Biochemist: The target is an anti-sigma factor antagonist from Amycolatopsis, or possibly one domain of it: MAFDTEAAQPTPLAMTATEHPHDAITIEVAGDVDAATSPRLRARLRDLVESRPSAVVVDMTAVGFCDSSGLSVLVQLNRYCTESGIALSIRPSKVVRRAIELTGLLATLTMAD

The starting binder is a nanobody, numbered sequentially along its chain: QVQLVQSGGGLVQAGGSLRLSCAASVRIDDVTMVGWYRQAPGKQRELVADIVGDRDTNYADSGKGRFTISRDNAKNTVYLQMNRLKPEDTAVYYCHALFISRGGDEAWGQGTQVTVSS

A model of the two together, with the target as the first chain:
């Protein structure tokens, strides 16, 4: 059968959470964060922070693309964590750092370099 | 509540042009990030172009060289000028804005249909 099945498959987004002592969590994110994948990232982060851990590190060092929908996830997560007393930090890739710099979010988001 | 109102879509012949508009209910400042996205039937929503400030633009390959994103701060409006349209550009187009100076408020526009006939 000769049909092309390449239509509409999103770039994979991998997310792996690790719990640490003192109620801290690291979530490793790999792939592209865009309009197709950001809803999954948003949902996973919401689930992780519902228990109100003491700290969350979002490790985005393996993220190759981040648009406004992806940046929105980080901004909304930061708002929630600030309101909830959760210490949030971001370990950015080059592209994520660039997006944070362009929008002035270096003054708002905590980087975990 | 921030609102984005879209206009400017419609039916156009291949090779033609359209300008999409996205008007915000609040000020679009130099740190506001605005993106145009599209979603064709059976496909995921994808970035077309975005802009931060007055000149930090980014374009997806599908429209590079044919599409131009711009903004008019006096009207709180962002535009997508689409030239040399192809049937493959047929989709619902959405604007998205992230208002950093307003605590990270965000909004999506309601969507506008663009149909390019051959």
């Amino acid at each position: 059968m000769a049909f092309d099945t390449e239509a509409a498959q999103p770039t994979p987004l991998a997310m792996t959470a690790t719990e640490h002592p003192h109620d801290a969590i690291t979530i490793e994110v790999a792939g592209d964060v865009d309009a197709a994948t950001s809803p999954r990232l948003r949902a996973r982060l919401r689930d992780l922070v519902e228990s109100r851990p003491s700290a969350v590190v979002v490790d985005m060092t393996a993220v190759g693309f981040c648009d406004s929908s992806g940046l929105s996830v980080l901004v909304q997560l930061n708002r929630y964590c600030t309101e909830s007393g959760i210490a949030l930090s971001i370990r950015p890739s080059k592209v994520v750092r660039r997006a944070i710099e362009l929008t002035g979010l270096l003054a708002t988001l905590t980087m975990a370099d | 509540q921030v609102q984005l109102v879209q206009s400017g879509g419609g039916l156009v012949q291949a090779g033609g042009s359209l300008r999409l508009s996205c008007a915000a209910s609040v000020r679009i400042d130099d740190v506001t990030m605005v993106g145009w996205y599209r979603q064709a039937p059976g496909k995921q929503r994808e970035l077309v172009a975005d802009i931060v400030g007055d000149r930090d633009t980014n374009y997806a390959d599908s429209g590079k060289g044919r599409f131009t994103i711009s903004r008019d701060n006096a009207k709180n409006t962002v535009y997508l000028q689409m030239n040399r349209l192809k049937p493959e550009d047929t989709a619902v187009y959405y604007c998205h804005a992230l208002f950093i100076s307003r605590g990270g408020d965000e909004a999506w526009g309601q969507g506008t249909q663009v149909t390019v006939s051959s």

Where do they meet?

Structural biologist: The nanobody's CDRs cover the target's helical residues around Ser68 to Arg79 and Leu102 to Leu105. Its framework residues Tyr37, Gln44, Arg45 and Leu47 lie against target loops carrying Ala35, Ala36, Phe65 and Asp67. All structures and outcomes here are computed predictions, not measurements.

Biochemist: Taking the starting design as the baseline, how does V31R in CDR1 fare with T57A in CDR2?

Structural biologist: That variant underperforms in silico. The binder's Val31 rests on target Thr103, while its Thr57 has no steady partner. The variant has no reliable pose, and neither substitution can be blamed individually.

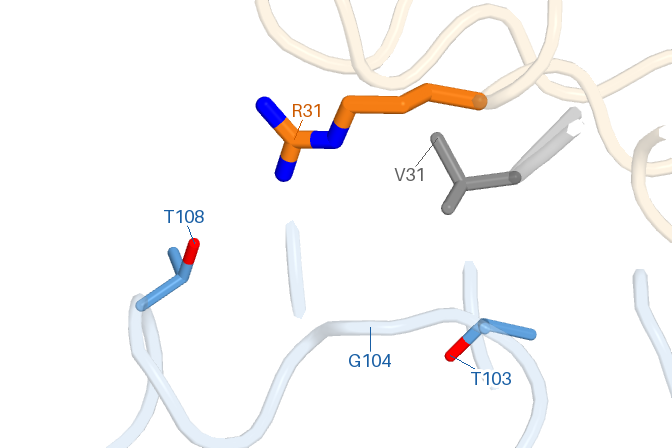
V31R near target Thr103, Gly104 and Thr108, with the old side chain gray, the new one orange and target residues blue. In every panel, a dashed line is a polar contact in that particular model; a bond that most other predictions lack is treated as absent in the text.

Biochemist: What about V31N with M33L, both in CDR1?

Structural biologist: By the score it is far inferior, with no dependable binding mode. The binder's Met33 spans target Asp67, Ser68 and Thr103. Leucine has less reach and asparagine is more polar than valine, so either might weaken the packing around Thr103.

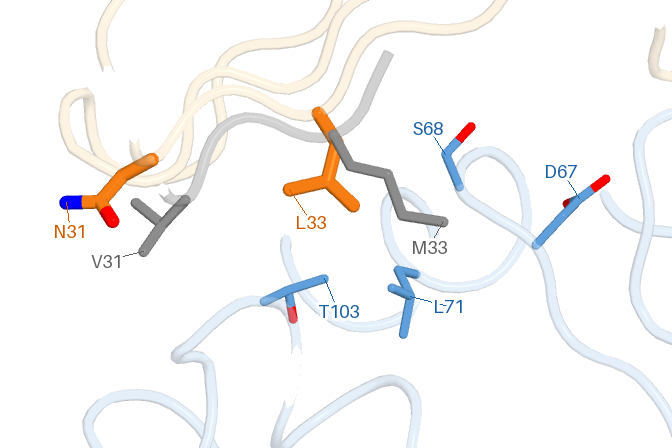
V31N and M33L with target Asp67, Ser68, Leu71 and Thr103.

Biochemist: And L98D in CDR3?

Structural biologist: It underperforms badly in silico, and its placement becomes uncertain. The binder's Leu98 sits against target Leu71 and Ser72. Aspartate probably trades that hydrophobic contact for a charge that is costly to bury.

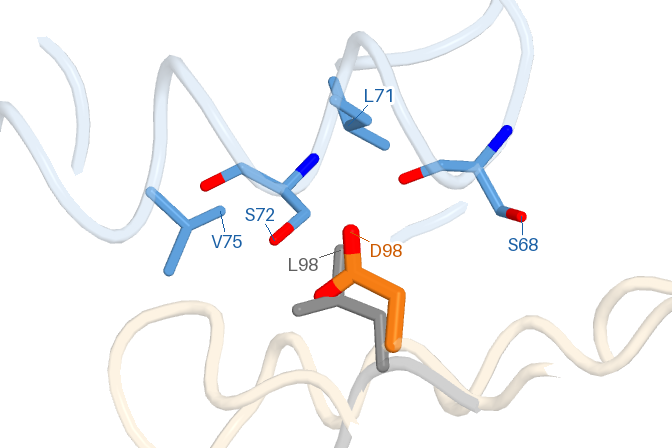
L98D laid onto the earlier design's pose, near target Leu71, Ser72 and Val75.

Biochemist: Staying in CDR3, what do G103L and D105Y do?

Structural biologist: The pair is far inferior by the score, with no convincing pose. Both original residues hold target Arg79, Gly103 through a backbone hydrogen bond and Asp105 through a salt bridge. Tyrosine removes the charge, and leucine may restrict the loop, but their effects cannot be separated.

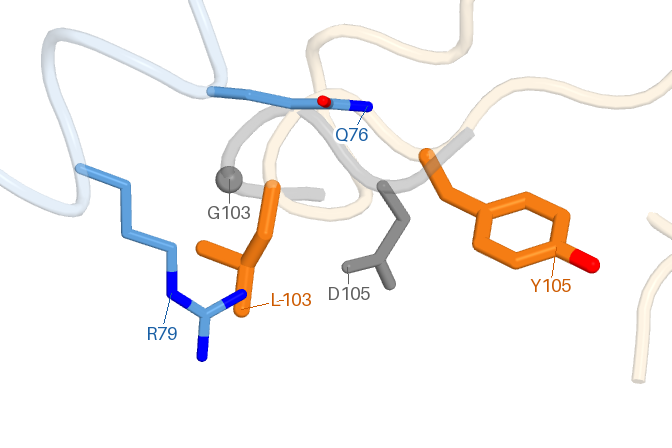
G103L and D105Y beside target Gln76 and Arg79.

Biochemist: Suppose V31Y comes with I100F in CDR3?

Structural biologist: In silico, it underperforms by a wide margin and cannot be placed confidently. The binder's Ile100 touches target Thr103 and Leu105, and its Val31 shares Thr103. Two aromatic rings may be more than that patch can accommodate.

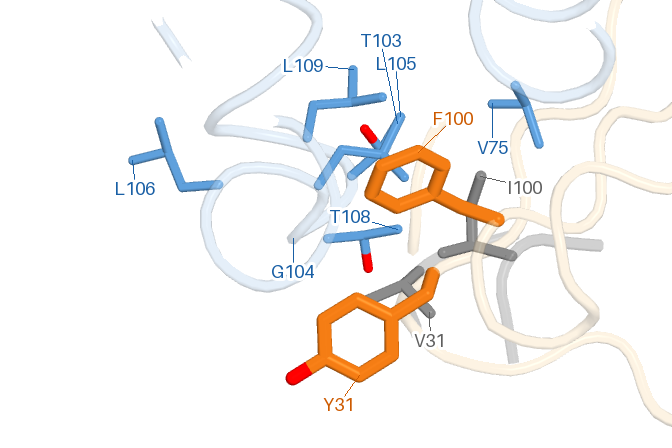
V31Y and I100F laid onto the earlier design's pose, near target Val75, Thr103, Gly104 and Leu105.

Biochemist: How about D56Y in CDR2 with I100Y?

Structural biologist: Again far inferior by the score, with the pose unresolved. The binder's Asp56 forms a salt bridge with target Arg98 and touches target Leu102. The variant gives up that charge and also puts a ring at binder position 100, so crowding is only one possible cause.

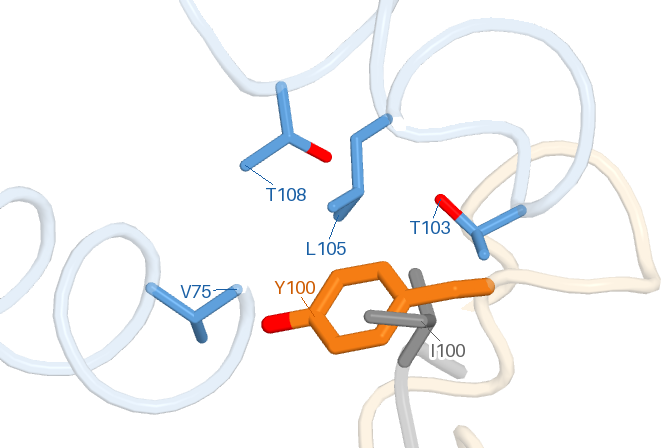
I100Y near target Val75, Thr103 and Leu105.

Biochemist: What does V31I do alone?

Structural biologist: It is about level with the baseline by the score. Isoleucine leans on target Thr103 just as valine does, and its extra carbon finds no new partner. The baseline keeps valine.

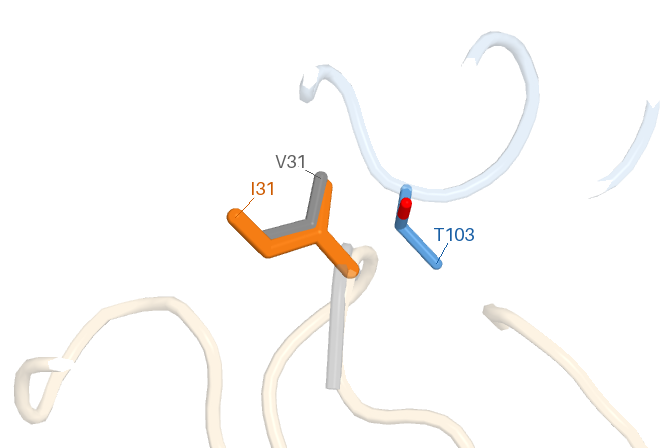
V31I beside target Thr103.

Biochemist: And D50Y in CDR2?

Structural biologist: That substitution underperforms heavily in silico, leaving no trustworthy pose. The binder's Asp50 only grazes target Asp67. Removing one of two neighboring acids might seem helpful, but the space may be too tight for tyrosine.

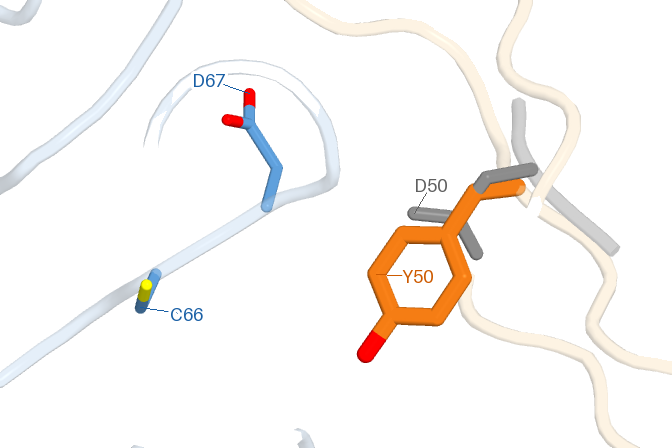
D50Y near target Cys66 and Asp67.

Biochemist: Back in CDR1, what happens with M33F?

Structural biologist: This variant outperforms the baseline in silico and replaces it. Phenylalanine keeps methionine's contacts with target Asp67, Ser68 and Thr103 and also reaches target Leu71. The binder's Leu47 picks up target Asp67 too. The broad, rigid ring probably fills this partly hydrophobic surface more completely.

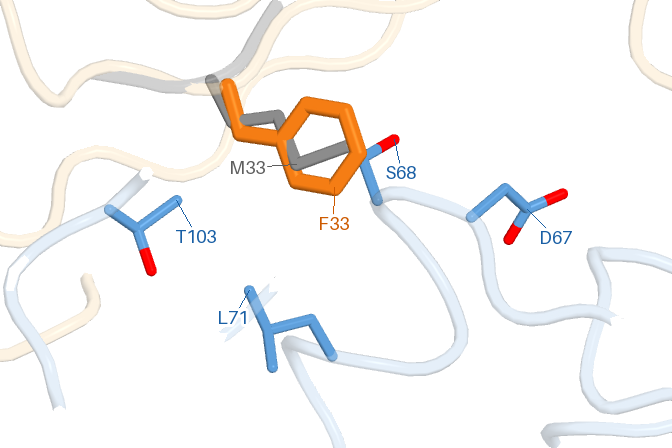
M33F with target Asp67, Ser68, Leu71 and Thr103.

Biochemist: With Phe33 in place, how do D56P and I100V fare?

Structural biologist: Together they are superior by the score, and both join the baseline. The smaller Val100 retains isoleucine's contacts with target Thr103 and Leu105. Pro56 gives up aspartate's contact with target Leu102, but the binder's neighboring Arg55 now hydrogen-bonds to the backbone of Leu102. Proline may reshape CDR2, though either substitution could account for the gain.

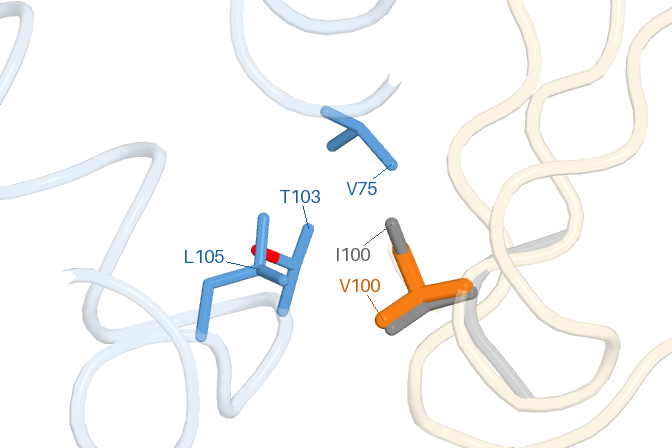
I100V near target Val75, Thr103 and Leu105.

Biochemist: What about V52M in CDR2 with G103Y?

Structural biologist: The combination is far inferior by the score, and no clear pose emerges. The binder's Val52 nestles against target Leu102 and Thr103, while its Gly103 bonds through the backbone to target Arg79. Both replacements are bulkier, and either could disturb the fit.

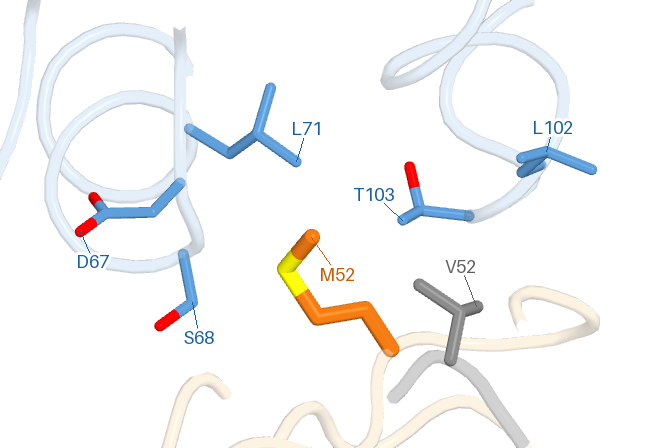
V52M near target Leu71, Leu102 and Thr103.

Biochemist: And G104S in the binder's CDR3?

Structural biologist: Small as it is, it underperforms sharply in silico. Glycine's backbone hydrogen bond goes to target Gln76, whereas serine's goes to target Arg79, and serine also touches target Val75. The new contacts don't explain so large a drop. Perhaps the loop needs a backbone shape that glycine adopts most easily.

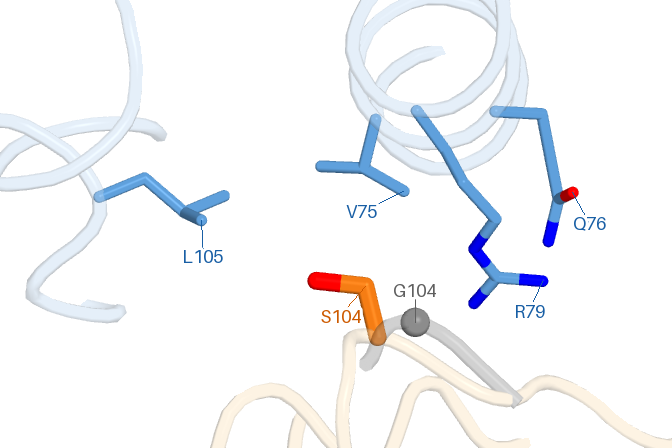
G104S with target Val75, Gln76 and Arg79.

Biochemist: What does G104L do at the same position?

Structural biologist: It too is far inferior by the score, and this time the pose is in doubt. Since both a small polar side chain and a larger hydrophobic one do poorly, I infer that glycine's flexibility or compactness matters beside target Gln76.

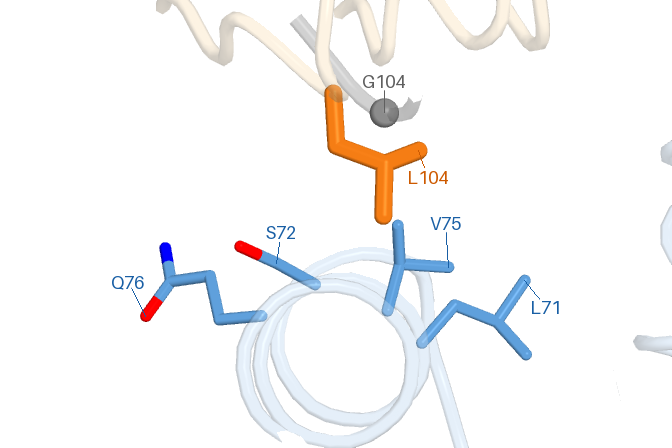
G104L near target Ser72, Val75 and Gln76.

Biochemist: How about E106F, further along CDR3?

Structural biologist: The variant underperforms severely in silico. The binder's Glu106 makes a salt bridge with target Arg42 and a hydrogen bond to target Ser72. Phenylalanine lies against target Ser72 and Gln76 but makes neither bond, and the binder's Gly104 loses its bond to Gln76. This polar patch seems to want a hydrogen-bonding partner.

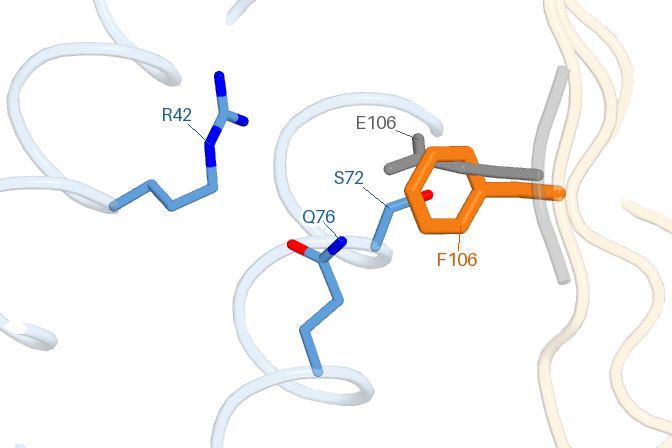
E106F with target Arg42, Ser72 and Gln76.

Biochemist: And V52L on its own?

Structural biologist: By the score it is far inferior, with no settled pose. Leucine is still hydrophobic, but it is longer than valine and branches further out. Shape therefore seems to matter against target Leu102 and Thr103, which also fits the methionine variant.

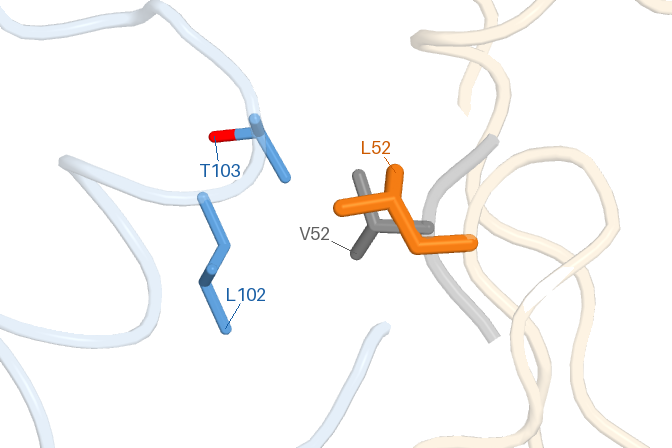
V52L beside target Leu102 and Thr103.

Biochemist: What happens when V31R is paired with E106D?

Structural biologist: This pairing outperforms the baseline in silico, and both substitutions carry forward. The binder's Arg31 keeps valine's contact with target Thr103 and adds hydrogen bonds to the backbone of target Thr103 and Gly104. Its Asp106 loses the salt bridge to target Arg42 but hydrogen-bonds to both Ser72 and Gln76 on the target. Framework Trp108 also gains a contact with target Ala35.

Either substitution may contribute. V31R also appears in the inferior variant with T57A, so its value may depend on the surrounding residues, or T57A may be the liability there.

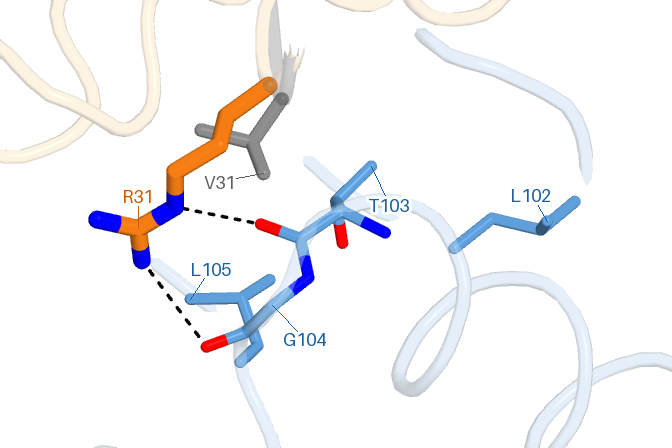
V31R with target Leu102, Thr103, Gly104 and Leu105.

Biochemist: From there, what about R31L with L98Y?

Structural biologist: It underperforms greatly in silico and lacks a credible pose. Leucine cannot make arginine's hydrogen bonds to the target backbone, and tyrosine may be too large for the binder's Leu98 site against target Leu71 and Ser72. The cause could be either or both.

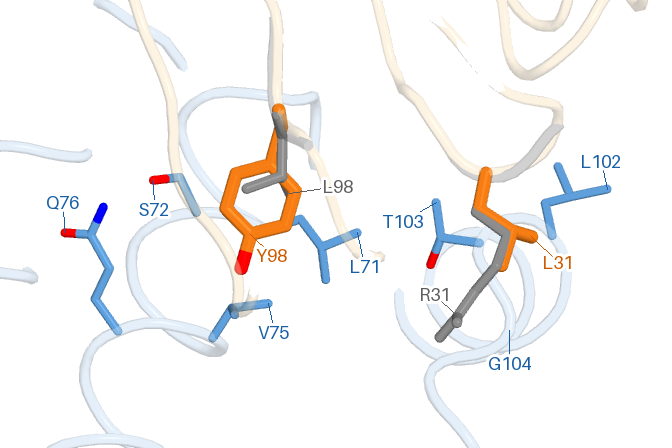
R31L and L98Y laid onto the earlier design's pose, near target Leu71, Ser72, Thr103 and Gly104.

Biochemist: Which design is best overall?

Structural biologist: The one carrying V31R, M33F, D56P, I100V and E106D. It is far superior to the start by the score, and its interface is predicted with confidence: QVQLVQSGGGLVQAGGSLRLSCAASVRIDDRTFVGWYRQAPGKQRELVADIVGDRPTNYADSGKGRFTISRDNAKNTVYLQMNRLKPEDTAVYYCHALFVSRGGDDAWGQGTQVTVSS

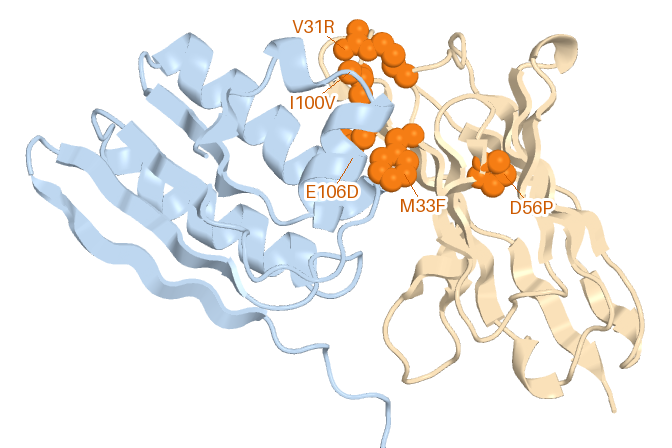
The whole final complex, with the target pale blue, the binder pale orange and side chains that differ from the start as orange spheres.

Biochemist: So what does this target want from a binder?

Structural biologist: The predictions favor a closely fitted hydrophobic center around target Leu71, Leu102, Thr103 and Leu105. The binder supplies an aromatic ring at Phe33 and modest aliphatic side chains at Val52, Leu98 and Val100.

Around that, they favor polar partners. The binder's Arg31 reaches the backbone of target Thr103 and Gly104, its Asp106 meets Ser72 and Gln76, and its Gly103 and Asp105 hold Arg79. The binder's Tyr37 and His96 hydrogen-bond to target Ser68, and Tyr37 to Asp67 as well, although neither is varied here.

They disfavor a charge at binder position 98, larger residues at 52, tyrosine at 50, phenylalanine at 106 and replacing the binder's Gly104. Rings at 100 and bulk at 103 also look risky, though that evidence comes only from paired substitutions.